User: What is the target?

Model: It is phosphoribosyl-ATP pyrophosphohydrolase from the Parcubacteria group, or possibly one domain of it.

User: Here are the sequences.

Target: MRTREDYIKDFHEAFGVDVHSDPTVQLLKLRRTLIDEETKELFADIDTAISCLEAGKEVPRELYANTLKELADVQVVVSSMSVAVKPLKELDTAFKRVHESNMSKLGADGKPIHRADGKVLKGPNYASPDLSDLVS

Starting binder: SRRERLRAGLARLRHLARILPRLVERYHEAVAAGDEEGRAELAEQIEGINAVIDNIKETIRRYRRQQ

Modelled complex:
């Protein structure tokens, strides 16, 4: 029912952060910076977990808990950009269309079609996502 | 509720406070390297984040006055 963007819109409205604003260079740079920095935090936790596993050690539960928090934080900053920047406001609909397109890569028998190297090929019902109406 | 919004605002401030030091460090690196374009871009990024922080702080102050 309520989307991630609905929750984030409530926050932006309550705290005076951009909601459906016309894009400016400054706004886009701000939002790009926030996503970049948040992704770096997630990658640092992932890299630590990888190092644990390469050393033959268990990854501590606390590290997984923090990694899950970082995943949620990445979702927050992505949704925040969608809420802040008017032409990008329909992210939930865009996500569903991308999902439908991905599911259309299945073959007529409902199974993936594989290339000899294992890559999944586009099935006969493949449809590219069209998002042009969402940005008008 | 007002309490939930206050907690969300404080959490967002802590979040942004983790990001700023990295940008400030890169700003100083750009100054040391004589990278004038990089310095100016990082200053703009820092200013934008500070503006968001200021808005959140003002709203938190408002919630605390209203109890």
């Amino acid at each position: 029912m309520r989307t991630r963007e609905d929750y984030i819109k409530d926050f932006h409205e309550a705290f005076g952060v951009d909601v459906h604003s016309d894009p400016t260079v400054q706004l886009l740079k701000l939002r790009r910076t926030l996503i970049d920095e948040e992704t770096k935090e997630l990658f640092a936790d992932i890299d630590t977990a990888i190092s644990c596993l390469e050393a033959g050690k268990e990854v501590p539960r606390e590290l997984y808990a923090n990694t899950l928090k970082e995943l949620a934080d990445v979702q927050v900053v992505v949704s925040s950009m969608s809420v802040a920047v008017k032409p990008l406001k329909e992210l939930d609909t865009a996500f569903k269309r991308v999902h439908e397109s991905n599911m259309s890569k299945l073959g007529a028998d409902g199974k993936p079609i594989h290339r000899a190297d294992g890559k999944v090929l586009k099935g006969p019902n493949y449809a590219s996502p069209d998002l042009s109406d969402l940005v008008s | 509720s007002r309490r939930e919004r206050l907690r969300a605002g404080l959490a967002r401030l802590r979040h942004l406070a983790r990001i700023l030091p990295r940008l400030v460090e890169r700003y100083h690196e750009a100054v040391a390297a004589g990278d004038e374009e990089g310095r100016a871009e990082l200053a703009e990024q820092i200013e934008g984040i500070n503006a968001v922080i200021d808005n959140i702080k003002e709203t938190i102050r408002r919630y605390r006055r209203q109890q």

Where do they meet?

Model: The binder's two helices lie across a mostly helical site. The target offers a nonpolar patch at Phe11, Ala14 and Phe15, a loop from Gly16 to Asp18, a stretch including Gln26, Lys29, Leu30, Thr33 and Leu34, and an acidic area around Glu37, Glu38, Glu41 and Asp73. All structures and binding changes here are computed, not measured.

User: What does V52L/N55R do? In the binder's second helix, Val52 grazes the target's Val17 and Leu30, while Asn55 hydrogen-bonds to the backbone of its Gly16.

Model: The predicted effect is positive, so this design becomes the parent sequence, the basis for further replacements and comparisons. Leu52 rests against the target's Val17, and Arg55 forms a salt bridge with its Asp18. Longer side chains probably reach the loop better, though this design cannot separate their contributions.

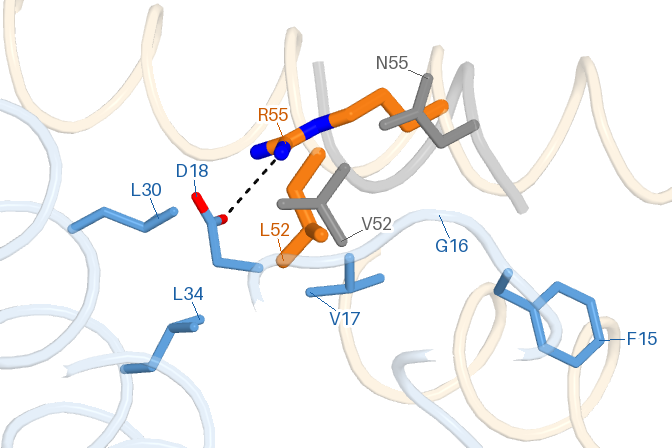
V52L/N55R near target Val17, Asp18 and Leu30, with old side chains gray, new ones orange and target residues blue. Each close-up shows one of several predicted models, with close polar atoms joined by dashes; some don't hold up in repeat predictions, and the text doesn't count them.

User: What about R55Y, replacing the arginine that pairs with the target's Asp18?

Model: That has a negative predicted effect. Tyr55 only brushes the target's Phe15 and Gly16, and a neutral ring presumably cannot replace the attraction between opposite charges. Arg55 stays.

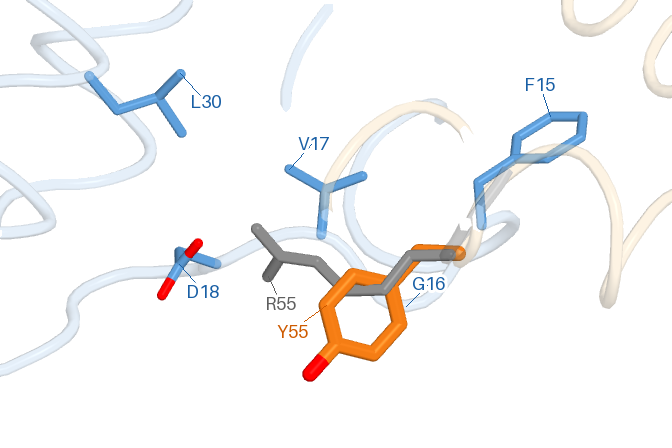
R55Y beside target Phe15, Gly16 and Asp18.

User: Gly48, in the second helix, has only a faint contact with the target's Leu30. How does G48L fare?

Model: Its predicted effect is positive, and Leu48 joins the parent sequence. It nestles against the target's Gln26, Lys29 and Leu30. Leucine likely fills space that glycine leaves empty, since even polar residues such as glutamine and lysine have carbon stems to pack against. It also favors a helix more than glycine does.

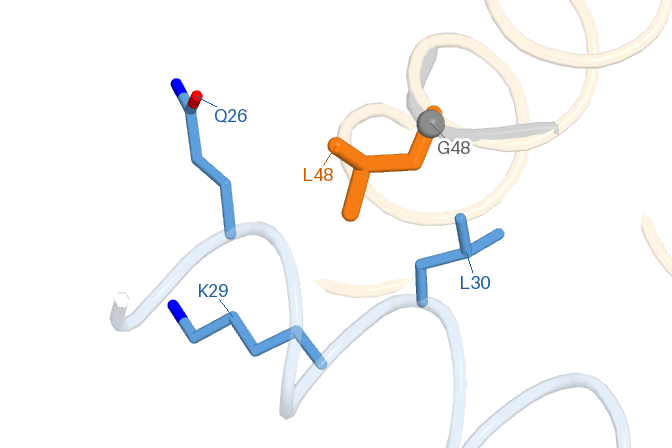
G48L with target Gln26, Lys29 and Leu30.

User: And R12L/H15Y, in the first helix? Arg12 lies against the target's Phe11, while His15 hydrogen-bonds to its Glu38 and touches both Glu38 and Asp73.

Model: The predicted effect is strongly negative, and neither is kept. Leu12 still meets Phe11, and Tyr15 still bonds to Glu38, but the Asp73 contact disappears, as does the one between binder Ile56 and target Phe15. Tyrosine may be too bulky here, or arginine's charge may be missed on an acidic surface. Either replacement could be responsible.

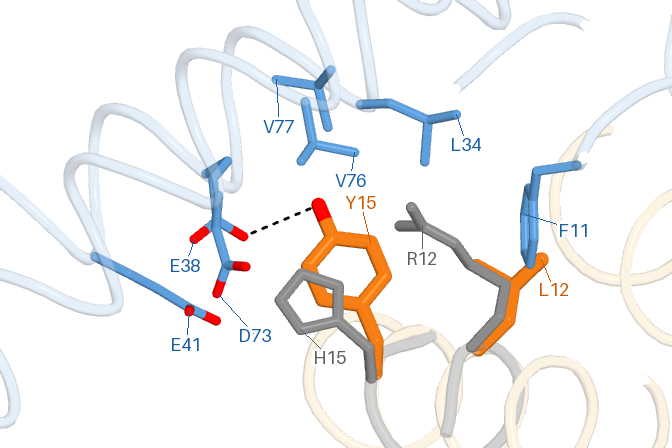
R12L/H15Y among target Phe11, Glu38 and Asp73.

User: Glu44, in the second helix, leans on the target's Lys29 and forms a salt bridge with it. What happens with E44T?

Model: The predicted effect is neutral, so the parent sequence keeps Glu44. The shorter threonine hardly reaches the target's Gln26 and Lys29. The lost bridge apparently adds little, perhaps because water competes for both charges.

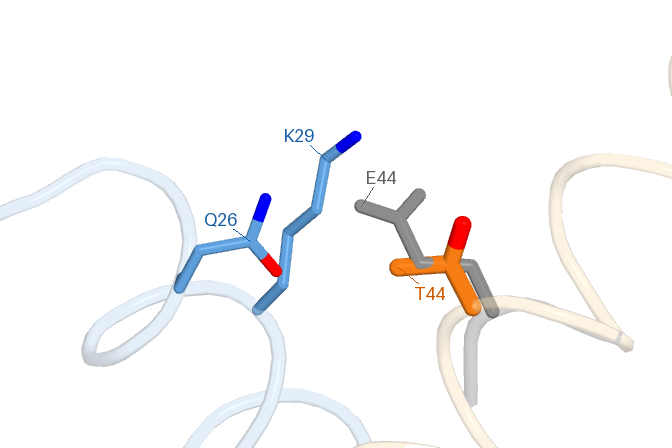
E44T near target Gln26 and Lys29.

User: How about R22W? Arg22, in the first helix, forms salt bridges with the target's Glu37 and Glu41.

Model: Here the predicted effect is negative, and Arg22 remains. Tryptophan makes only glancing contact with Glu37. Binder Arg18 gains a bridge to target Asp73, but that does not seem to compensate. A cation likely suits the two neighboring carboxylates better than a large neutral ring.

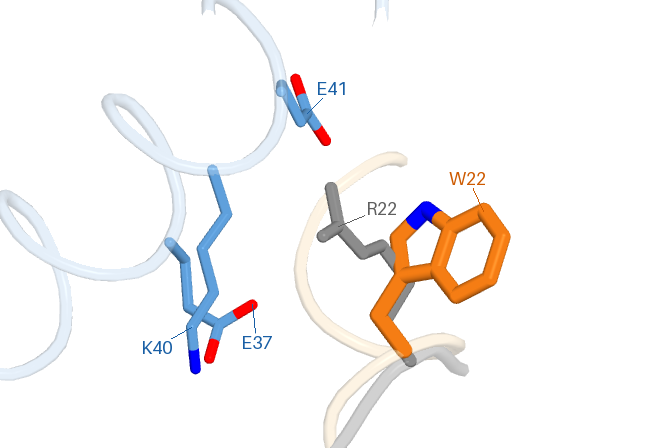
R22W facing target Glu37, Lys40 and Glu41.

User: What does A8G/L23I do? Both sit in the first helix, Ala8 against the target's Phe11 and Leu23 against its Glu37.

Model: Together they have a negative predicted effect and are dropped. Gly8 all but loses Phe11, whereas Ile23 keeps the Glu37 contact. Removing alanine's methyl group is a plausible cause, but both new residues are also poorer helix formers, and neither appears alone.

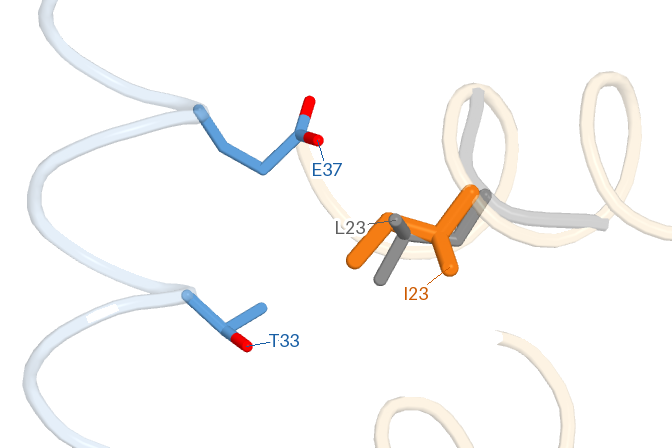
L23I beside target Thr33 and Glu37.

User: Consider R5Y/T59A. Arg5, in the first helix, touches the target's Ala14 and Phe15, and Thr59, in the second, touches that same Phe15.

Model: The predicted effect is positive, and both enter the parent sequence. Tyr5 keeps both contacts and adds a hydrogen bond to the Ala14 backbone. Ala59 still meets Phe15, and binder Ala8 now does too, while binder Tyr63 loses its hold on Ala14 and Phe15. An aromatic ring and a smaller neighbor may fit this nonpolar patch more closely, though the credit cannot be divided.

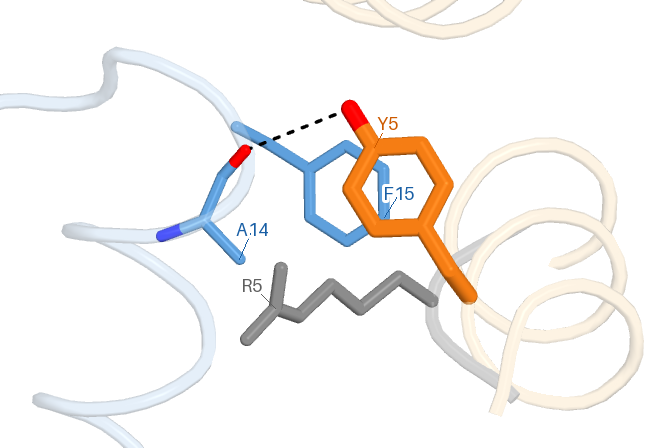
R5Y at target Ala14 and Phe15.

User: What if R55N restores the starting asparagine, in place of the arginine bridging to the target's Asp18?

Model: The reversal has a negative predicted effect, so Arg55 is retained. Asn55 merely skims the target's Phe15. With Leu52 still present, this suggests that arginine helps in its own right, probably through its charge and reach.

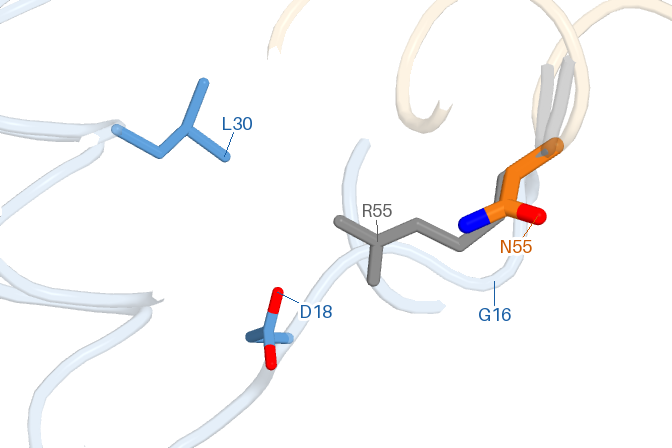
R55N near target Gly16, Asp18 and Leu30.

User: Ile49, in the second helix, rests on the target's Leu34. How does I49V do?

Model: The predicted effect is negligible, and Ile49 stays. Valine only lightly touches the target's Leu30, Thr33 and Leu34. Meanwhile binder Leu23 meets target Thr33, and binder Arg26 bridges to target Asp36, which may offset the looser packing.

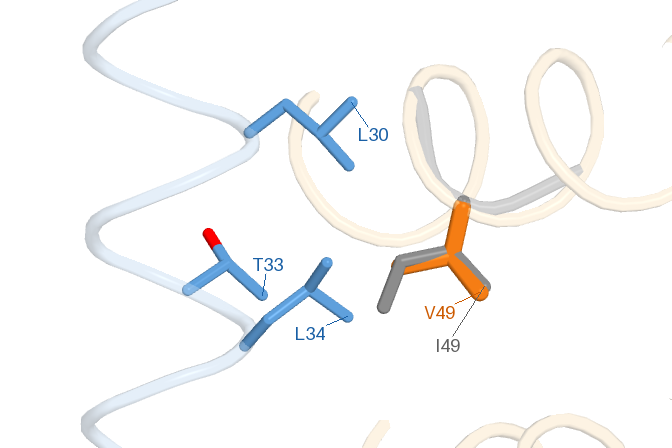
I49V with target Leu30, Thr33 and Leu34.

User: And I49V/I60V, which also shortens Ile60, a second-helix contact for the target's Phe15?

Model: Again the predicted effect is neutral, leaving the parent sequence unchanged. Val49 sits loosely as before, and Val60 still reaches Phe15. Binder Tyr5 loses its hydrogen bond and Ala8 its Phe15 contact, while gains include binder Ile56 against target Val17. These small shifts seem to balance.

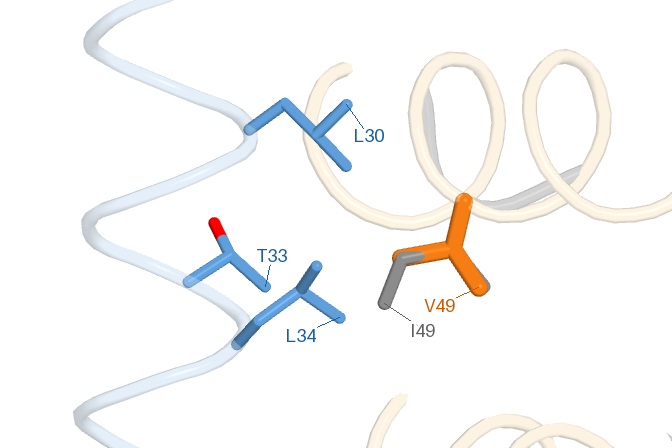
I49V near target Leu30, Thr33 and Leu34.

User: What about I49V/A51N? Ile49 contacts the target's Leu34, while nearby Ala51 has no lasting contact with the target.

Model: This pair is not adopted, as its predicted effect is also neutral. Val49 again makes only light contacts, and Asn51 finds no stable partner, so position 51 probably contributes little to the interface.

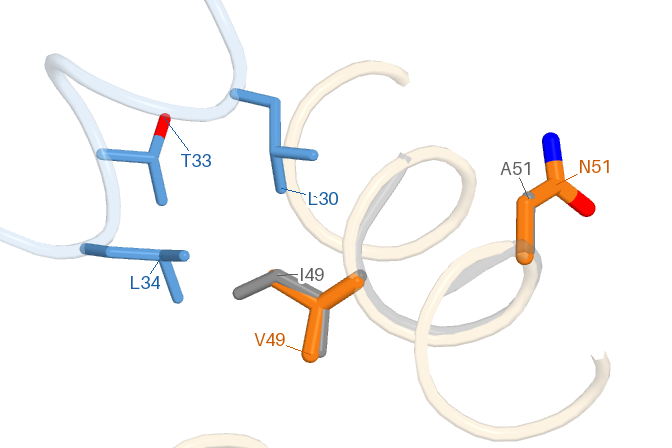
I49V/A51N with target Leu30, Thr33 and Leu34.

User: Glu25, in the first helix, makes no consistent target contact. What does E25A do?

Model: There is essentially no predicted effect, and Glu25 stays. Alanine does not engage the target either, so the charge here appears unimportant to the modelled binding.

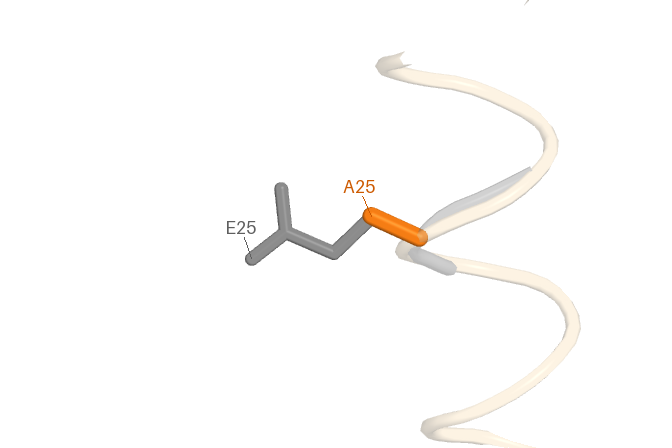
E25A, with no target residue close enough to be drawn.

User: How does L48R fare, replacing the leucine set against the target's Gln26, Lys29 and Leu30?

Model: The predicted effect is negative by a wide margin, and Leu48 is kept. No reliable binding arrangement emerges, so new contacts cannot be described. Arginine may put a bulky positive group too near Lys29, in a spot that suits nonpolar packing.

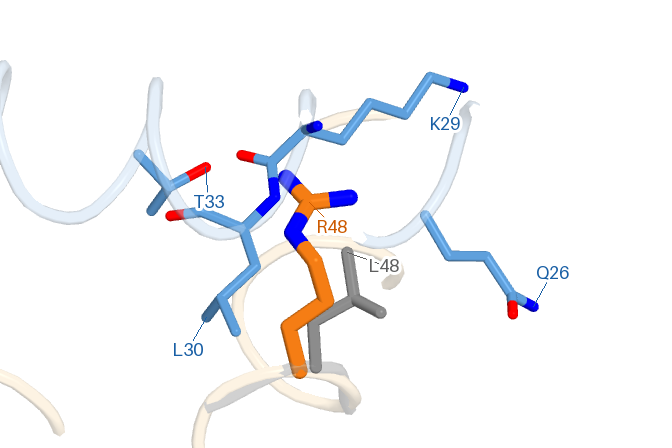
L48R laid onto the parent sequence's pose, near target Gln26, Lys29, Leu30 and Thr33.

User: Gly9, in the first helix, is just within reach of the target's Phe15. What happens with G9M?

Model: It has a large negative predicted effect, so Gly9 remains. Met9 does contact the target's Ala14 and Phe15, and binder Arg12 gains Phe15. However, binder Tyr5 loses its hydrogen bond, and both Tyr5 and Ala8 lose Phe15. Methionine probably crowds out neighbors that already fit well.

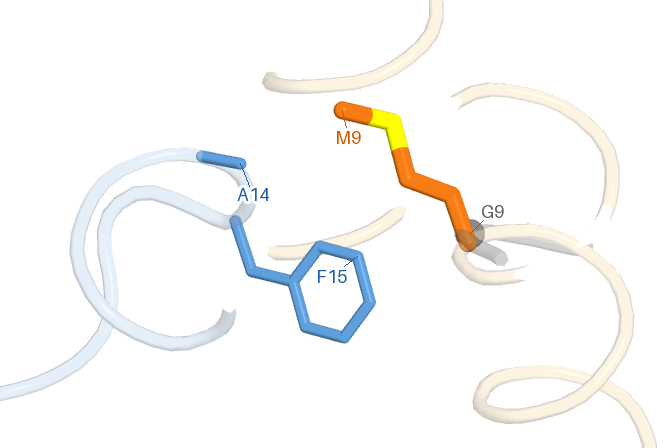
G9M at target Ala14 and Phe15.

User: What about I60V alone, trimming the isoleucine against the target's Phe15?

Model: Its predicted effect is neutral, and the parent sequence keeps Ile60. Valine preserves the contact. Binder Tyr63 regains Phe15 and a hydrogen bond to the target's Ala14 backbone, while Tyr5 loses its own bond and Ala8 leaves Phe15. It looks like an even trade.

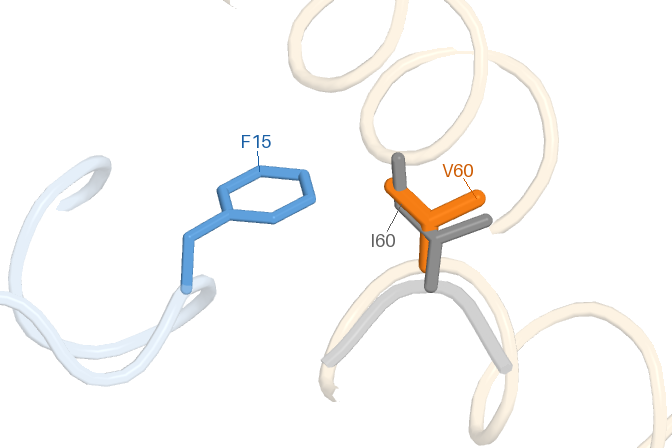
I60V beside target Phe15.

User: And H15G/R55K? His15 hydrogen-bonds to the target's Glu38 and touches its Asp73, while Arg55 pairs with its Asp18.

Model: The predicted effect is close to neutral, and neither is carried forward. Gly15 scarcely touches Glu38, and Lys55 only brushes the target's Phe15, Gly16 and Asp18. The contacts do not explain why these losses cost so little. Lysine may retain some attraction to Asp18 without a steady salt bridge.

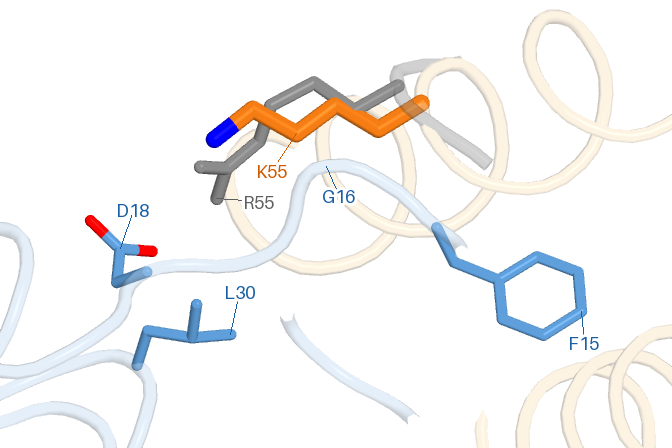
R55K near target Phe15, Gly16 and Asp18.

User: Which design is best overall?

Model: It is the one carrying R5Y/G48L/V52L/N55R/T59A. Relative to the start, the predicted effect is strongly positive, and the interface is modelled with confidence.

Final binder: SRREYLRAGLARLRHLARILPRLVERYHEAVAAGDEEGRAELAEQIELINALIDRIKEAIRRYRRQQ

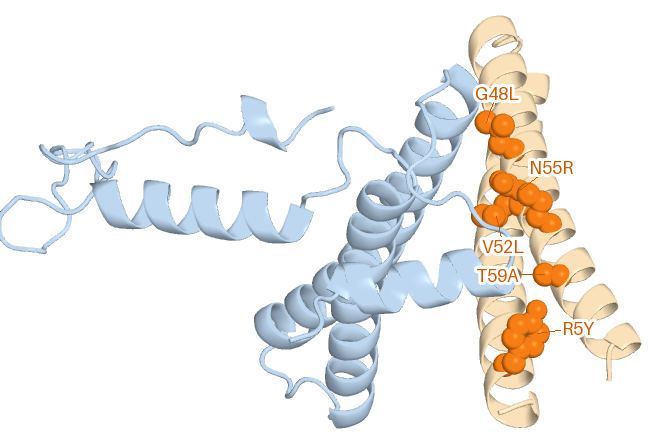
The whole final complex, with the target pale blue, the binder pale orange and side chains that differ from the start as orange spheres.

User: What does this target want from a binder?

Model: The predictions favor a close nonpolar fit with well-placed positive charges. Around the target's Phe11, Ala14 and Phe15, they favor binder Tyr5 together with Ala59, small residues at 8 and 9, and aliphatic ones at 56 and 60. Binder Leu48 and Leu52 cover the target's Leu30 and its surroundings, with the evidence clearest for Leu48. Binder position 22 favors arginine facing the target's Glu37 and Glu41, and position 55 a positive side chain near its Asp18.

Binder positions 25, 44 and 51 tolerate the replacements tried, valine serves at 49 and 60, and His15 may be dispensable. The predictions argue against the pairs R12L/H15Y and A8G/L23I, neutral residues in place of Arg22 or Arg55, arginine at 48, and bulk at 9, where new contacts come at the expense of existing ones.